Designing a minibinder for a Treponema ATP-binding cassette protein

The target is an ATP-binding cassette domain-containing protein from Treponema pectinovorum.

Target sequence: MDIEIKNLKIEYSTKTLFKDFSITFPQNKISALIAPSGWGKTSLLNFIAQNFKNISYCFQDLRILEGNDVFTNLFIPLKNKFLKEESLAKIDFILKQFELFDKKNQKCRDLSGGEKQRVALARAIVFPSKILLLDEPFQNLDLQLKNKLMDFIKTEHKKENRTVILVTHDRTEAQYLADEIFEF

Starting binder: NEEEDEEELLKLFKEFLKGLSKEERKSIIDLLKEIVDDGEPSELKVMFYQFVGPEPKNVEAFVKVVREFAKQ

Here is the predicted structure of the unmutated complex.
């Protein structure tokens, strides 16, 4: 089912983000939304998370468990979804792809900003959902690693056929990943 | 008609927490408290779905549950 938003209105006391905004994100596709800072990209993702079901979300603020290790951050969401051995295999696989396997047992508070970013992104991807929301997921990554992760995301998307919404200010990320581009 | 009540959410959350180590439980509660204090209800909805399993239909009831645990 497509993600259909009609006549969205979001206002603050001194600012209107959306007055009468409509958009449809096609099901089973990677859609990228390109817009400048302050346009309301995160507010749009939060509206989708509030009003739609079966969502995994890589938040702008990451929302990782800083006092726990990398493994624990990925395992807690999976422990009720799969047998333990299956969860371990999924975690090891994505950590190797994300160049975090050697950091599996490090506490997240001791990671670099780019490493924390990759933990949050890996956690969002490995969790089984119909809708995946990605809020500026590559902002702390160098180009080589970013391209490797985008290749992985495209490959996994072909297998799982999720509805993915990527919000980004970077046109090259959108062009690399997305099936559909929405620019504002 | 399918409105969740606070007691059902509290029961599910307590059962989830019992399955965690002491360190994991603390980290989960600290993160959820942070989101209640300065985040969005949609974040709590997603985190509850990911951690506990069923999606809360009444996010405001879940916010109240998290606030109760934050007082402890």
């Amino acid at each position: 089912m497509d993600i259909e938003i009609k006549n969205l209105k979001i206002e603050y006391s001194t600012k209107t983000l959306f007055k009468d905004f409509s958009i449809t994100f096609p099901q089973n596709k990677i859609s990228a939304l390109i817009a400048p800072s302050g346009w309301g990209k995160t507010s749009l993702l939060n509206f989708i998370a509030q009003n739609f079901k079966n969502i995994s979300y890589c938040f702008q603020d990451l929302r990782i468990l800083e006092g726990n290790d990398v493994f624990t951050n990925l395992f807690i969401p999976l422990k009720n979804k799969f047998l333990k051995e299956e969860s371990l295999a999924k975690i090891d696989f994505i950590l190797k792809q994300f160049e975090l396997f050697d950091k599996k047992n490090q506490k997240c508070r001791d990671l670099s900003g780019g490493e924390k970013q990759r933990v949050a992104l890996a956690r969002a991807i490995v969790f089984p959902s119909k809708i995946l929301l990605l809020d500026e997921p590559f902002q702390n990554l160098d180009l080589q690693l970013k391209n490797k992760l985008m290749d992985f995301i495209k490959t996994e998307h072909k297998k799982e056929n999720r509805t993915v919404i990527l919000v980004t200010h970077d046109r090259t990320e959108a062009q690399y990943l997305a099936d559909e581009i929405f620019e504002f | 008609n399918e409105e969740e009540d606070e007691e059902e959410l509290l029961k599910l959350f307590k059962e989830f927490l019992k399955g965690l180590s002491k360190e994991e439980r603390k980290s989960i509660i600290d993160l959820l408290k942070e989101i209640v204090d300065d985040g969005e209800p949609s974040e709590l909805k997603v985190m509850f779905y990911q951690f506990v399993g069923p999606e809360p239909k009444n996010v405001e009831a879940f916010v109240k549950v998290v606030r109760e645990f934050a007082k402890q």

Every structure and outcome here comes from computed predictions and comparisons between them, not from measurement.

1. Problem: The starting binder is our template, the best design so far. Its loop residue E40 grazes target N46. Is binding enhanced by the swap E40F? Solution: No, predicted binding is greatly diminished, and the template stays. This design cannot be placed reliably on the target, so contacts offer no explanation.

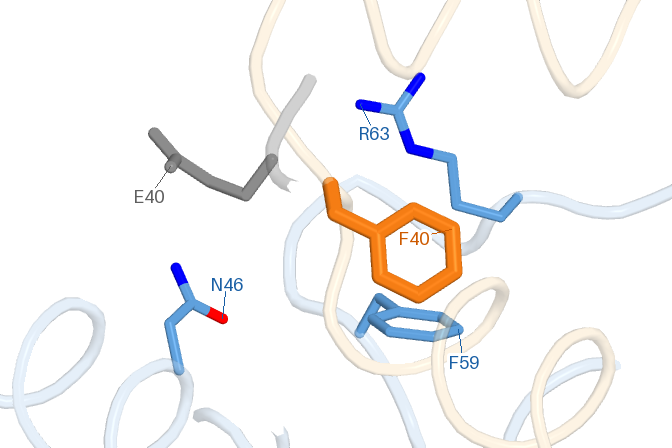
E40F laid onto the template's pose, with the old side chain gray, the new one orange, and target N46, F59 and R63 blue. These views use one predicted model apiece and draw its polar contacts as dashes; the text goes by what most predictions agree on, which may be fewer bonds.

2. Problem: Binder E23, in helix 2, forms a salt bridge with target K107. Comment on whether E23D favours or disfavours binding. Solution: It is predicted to do neither, so E23 stays. The shorter aspartate loses the bridge and only brushes target N68, suggesting that the bridge contributes little.

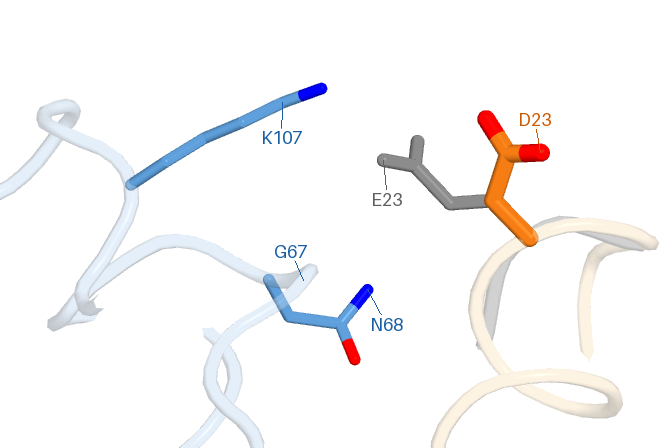
E23D with target G67, N68 and K107.

3. Problem: Binder loop residue L20 lightly touches target K79. Relative to the template, would L20E be expected to raise or lower binding? Solution: Lower it sharply, most likely, so L20 stays. The glutamate gains a salt bridge with target K79, which leaves the drop unexplained. Perhaps losing a hydrophobic side chain costs more than the bridge repays.

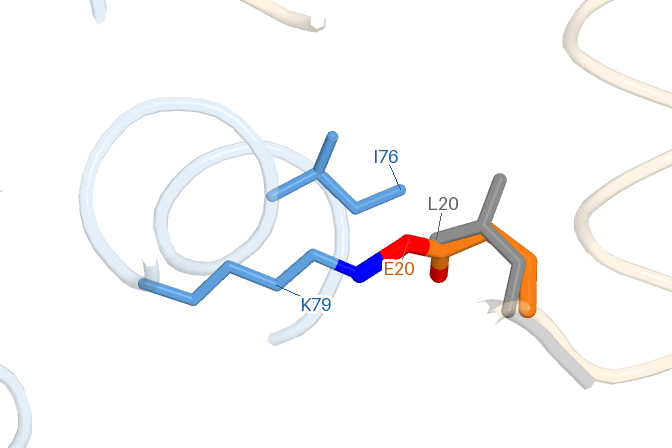
L20E with target I76 and K79.

4. Problem: Return to binder E23 and its salt bridge with target K107. Is binding enhanced by E23K? Solution: No, modelled binding is much diminished, and the swap is dropped. No dependable bound structure emerges. Since aspartate is tolerated, repulsion from target K107 is a likelier cause than the missing bridge.

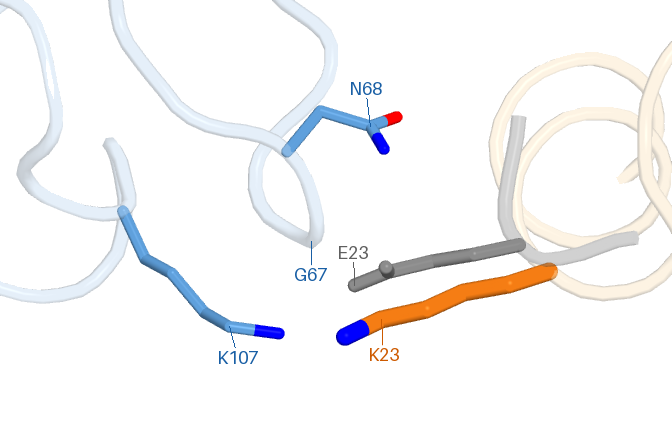
E23K laid onto the template's pose, with target G67, N68 and K107.

5. Problem: Binder E43, in helix 3, rests against target F59 and forms a salt bridge with target R63. Does E43Q favour or disfavour binding? Solution: It favours predicted binding, and this design becomes the template. Glutamine keeps the F59 contact and hydrogen-bonds to target N46 and R63. Binder E40 and S42 also gain hydrogen bonds to N46, although S42 loses its bond to target Q50 and binder D38 now lies near the like-charged target D61. An amide both donates and accepts hydrogen bonds, which may suit this polar patch.

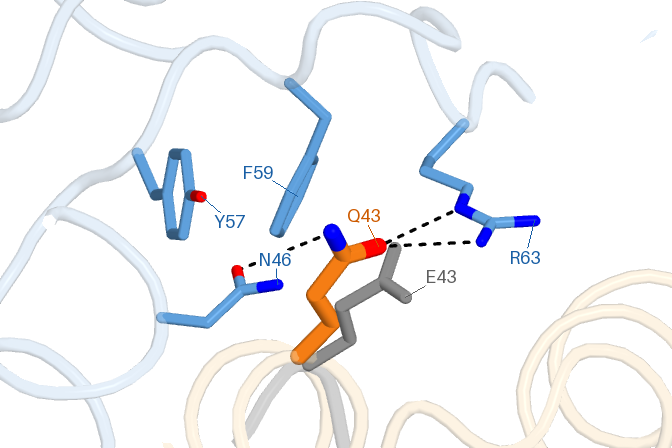
E43Q with target N46, Y57, F59 and R63.

6. Problem: In the new template, binder E23 still pairs with target K107. Would E23D now be expected to raise or lower binding? Solution: Neither; binding would likely be unchanged, and E23 remains. Aspartate again merely grazes target N68, so the bridge again seems dispensable.

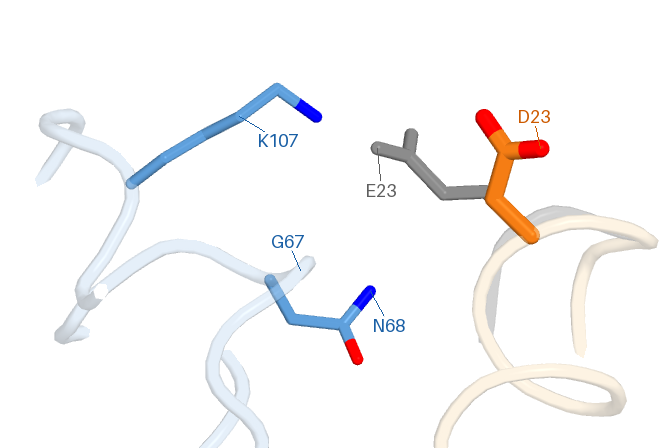
E23D with target G67, N68 and K107.

7. Problem: Binder V46, in helix 3, nestles against target I55, Y57 and F59. Is binding enhanced by V46A? Solution: No, computed binding falls steeply, so V46 stays. Of those target residues, alanine reaches only Y57, and binder K45 loses its hydrogen bond to the target F52 backbone. Despite new contacts elsewhere, the hydrophobic patch is probably underfilled.

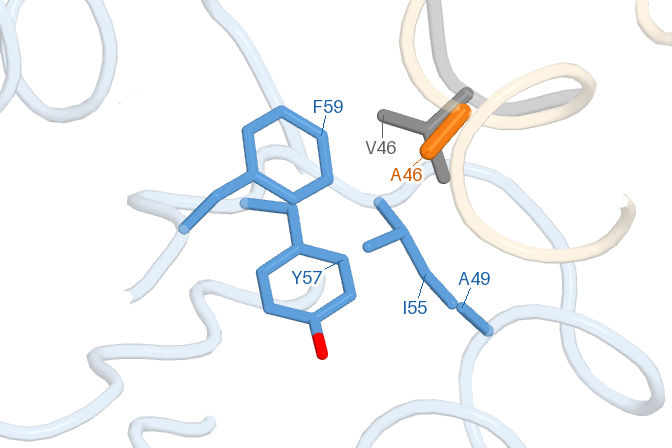
V46A with target A49, I55, Y57 and F59.

8. Problem: Binder E24, in helix 2, lies against target T72. Comment on whether E24K favours or disfavours binding. Solution: It strongly disfavours predicted binding and is discarded. Lysine finds no lasting partner, binder S27 loses target L65 and N68, and binder I28 loses target I76. The swap appears to unseat this stretch of helix.

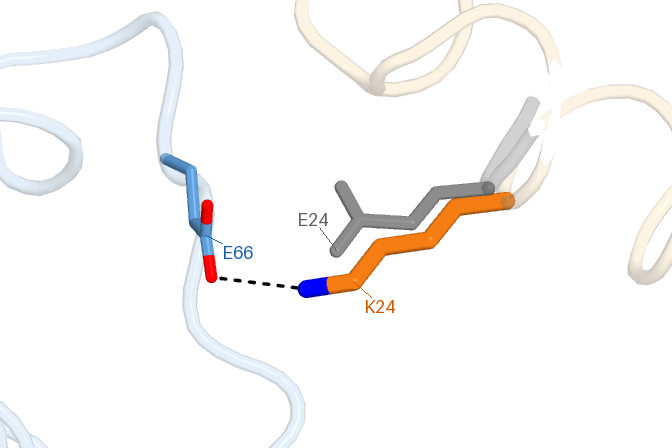
E24K with target E66, the old binder laid onto the new pose.

9. Problem: Binder P41, at the start of helix 3, just brushes target Q50. Would P41N be expected to raise or lower binding? Solution: Lower it greatly, most likely, so P41 stays. There is no trustworthy bound structure to explain why. Proline's rigid ring may help set the start of the helix.

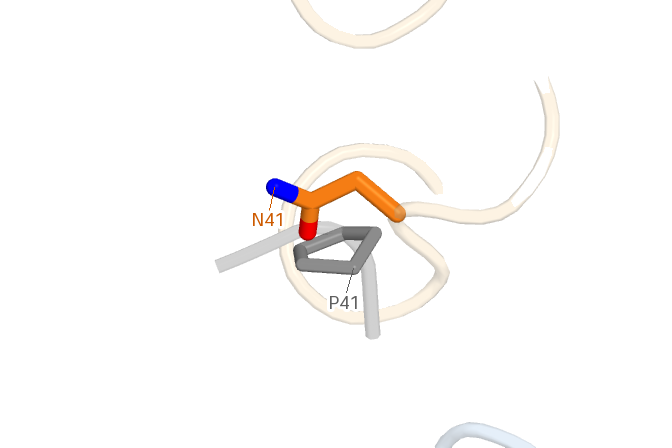
P41N, with no target residue close enough to be drawn.

10. Problem: The binder's own Q50, in helix 3, leans on target F127. Is binding enhanced by Q50N? Solution: Yes, predicted binding is enhanced, and the template now carries both E43Q and Q50N. Asparagine retains the F127 contact and adds a hydrogen bond to the target I55 backbone. Being one carbon shorter probably positions its amide better.

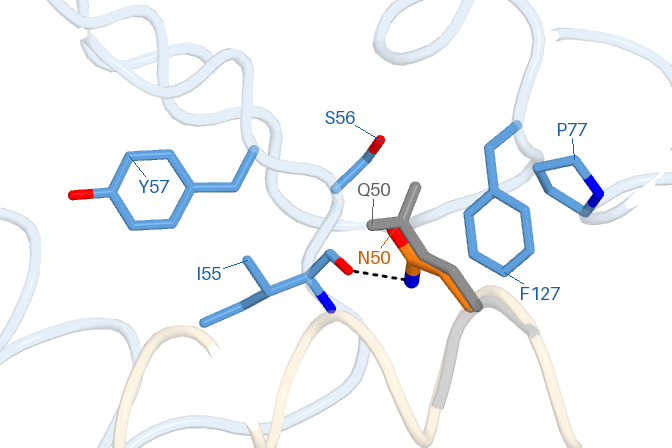
Q50N with target I55, S56, Y57, P77 and F127.

11. Problem: Binder loop residue E55 contacts target K53 and hydrogen-bonds to the target N54 backbone. Does E55K favour or disfavour binding? Solution: It heavily disfavours modelled binding, so E55 stays. Lysine bonds instead to the backbone of target A49, Q50 and F52, the partners of binder K45. Binder K45 and S42 both lose contacts with A49, and binder L20 loses one with target I76. The two lysines plausibly compete for one site.

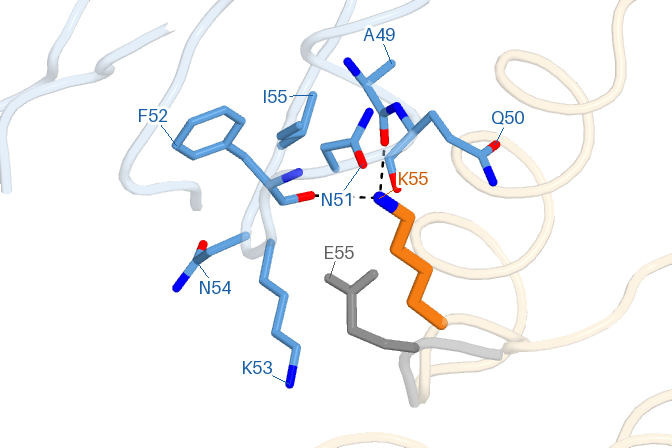
E55K with target A49, Q50, N51, F52, K53, N54 and I55.

12. Problem: Binder S27, in helix 2, touches target L65 and hydrogen-bonds to target N68. Relative to the template, would S27D be expected to raise or lower binding? Solution: Neither, most likely, and S27 stays. Aspartate keeps those contacts and adds hydrogen bonds to the backbone of target G67 and N68. The cost of stripping water from a larger polar group may cancel the gain.

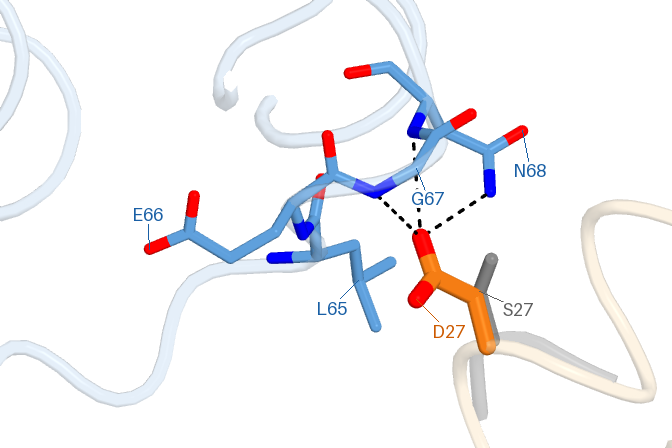
S27D with target L65, E66, G67 and N68.

13. Problem: Binder S42, in helix 3, sits against target N46, A49 and Q50 and hydrogen-bonds to the N46 backbone. Is binding enhanced by S42A? Solution: No, predicted binding is essentially unaltered, and the template stands. Alanine still touches target N46 and Q50. Hydrogen bonds to N46 are lost, but binder Q43 gains one to target D61, which may compensate.

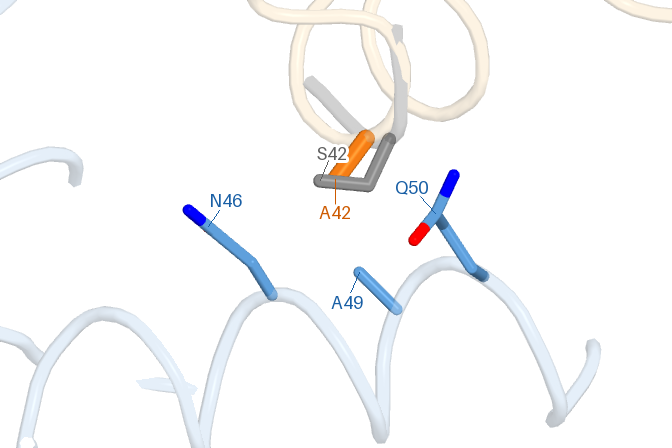
S42A with target N46, A49 and Q50.

14. Problem: Binder I28, in helix 2, presses against target L65 and I76. Comment on whether I28V favours or disfavours binding. Solution: It does neither in the prediction, so I28 remains. Valine reaches L65 but not I76, a loss perhaps tolerated because other binder residues also cover I76.

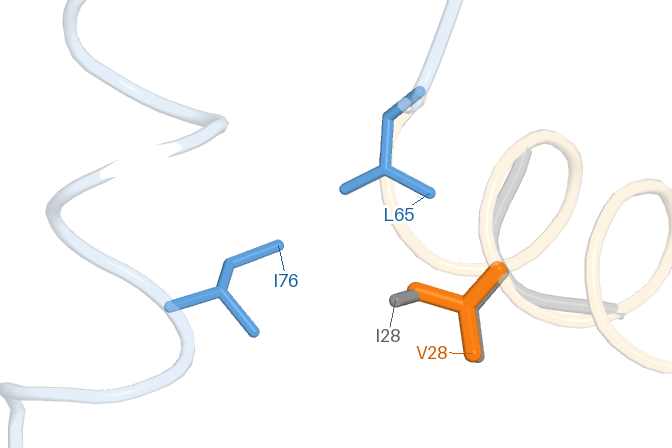
I28V with target L65 and I76.

15. Problem: Consider again binder S27, which touches target L65 and bonds to target N68. Would S27N be expected to raise or lower binding? Solution: Neither; it would likely leave binding unchanged, and we keep serine. Asparagine gives up L65 but hydrogen-bonds to target N68 and the G67 backbone. Serine, aspartate and asparagine all bond to N68, which may be enough here.

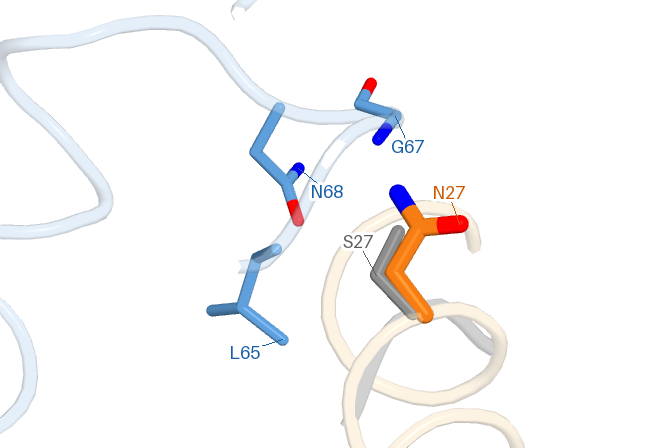
S27N with target L65, G67 and N68.

16. Problem: Binder E24 rests on target T72. Is binding enhanced by E24V? Solution: No, computed binding is severely diminished, so E24 stays. Valine contacts target I76 instead, while binder G19, L20 and S27 lose contacts with target K79, I76 and L65, respectively. Since lysine also disturbs its neighbours, glutamate may be what seats this region.

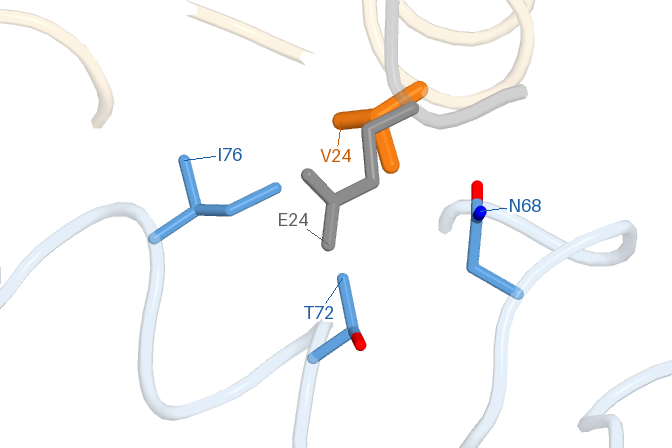
E24V with target N68, T72 and I76.

17. Problem: Binder V46 fits against target I55, Y57 and F59. Does V46M favour or disfavour binding? Solution: It strongly disfavours predicted binding, and valine stays. Methionine keeps those partners and adds target A49, but binder S42 loses A49, binder Q43 loses its bond to target N46, and binder L20 leaves target I76. Methionine probably crowds a site that alanine underfills.

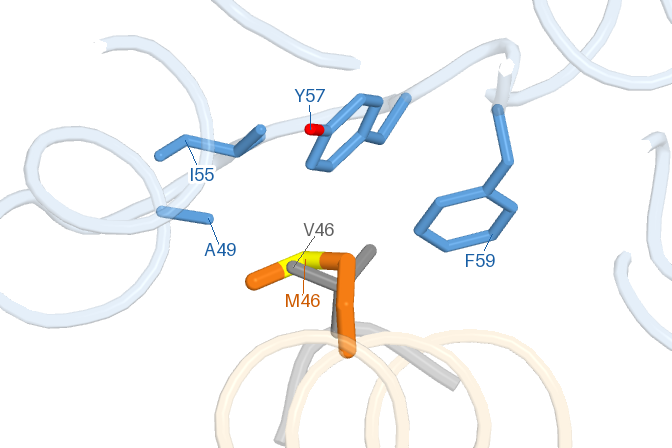
V46M with target A49, I55, Y57 and F59.

The best design overall carries E43Q and Q50N. It is predicted to bind far better than the starting binder, and its interface is modelled with confidence.

Final binder: NEEEDEEELLKLFKEFLKGLSKEERKSIIDLLKEIVDDGEPSQLKVMFYNFVGPEPKNVEAFVKVVREFAKQ

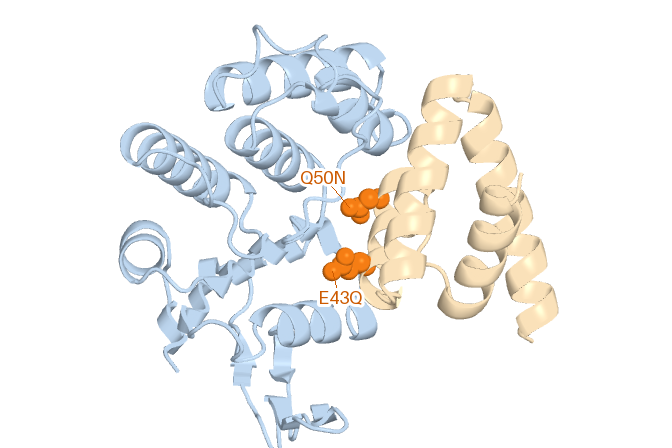
The final complex, with the target pale blue, the binder pale orange, and the side chains changed by E43Q and Q50N as orange spheres.

What, then, does this target want? On binder helix 3, the predictions favour a valine-sized hydrophobic residue at 46, against target I55, Y57 and F59. They also favour neutral amides on either side: glutamine at 43 for target N46 and R63, and asparagine at 50 for the target I55 backbone and F127.

On binder helix 2, they favour glutamate at 24, against target T72. They tolerate either acid at 23, a small hydrogen-bonding residue at 27, and isoleucine or valine at 28, just as helix 3 accepts serine or alanine at 42. Binder F16 and F51 cover target I76, and binder E34 and D38 pair with target R63, but no swap tests their importance.

The predictions argue against lysine at binder positions 23, 24 and 55, valine at 24, and shrinking or enlarging 46. They also favour keeping binder L20, E40 and P41, even where their contact with the target looks slight. An added salt bridge or hydrogen bond does not by itself promise better predicted binding.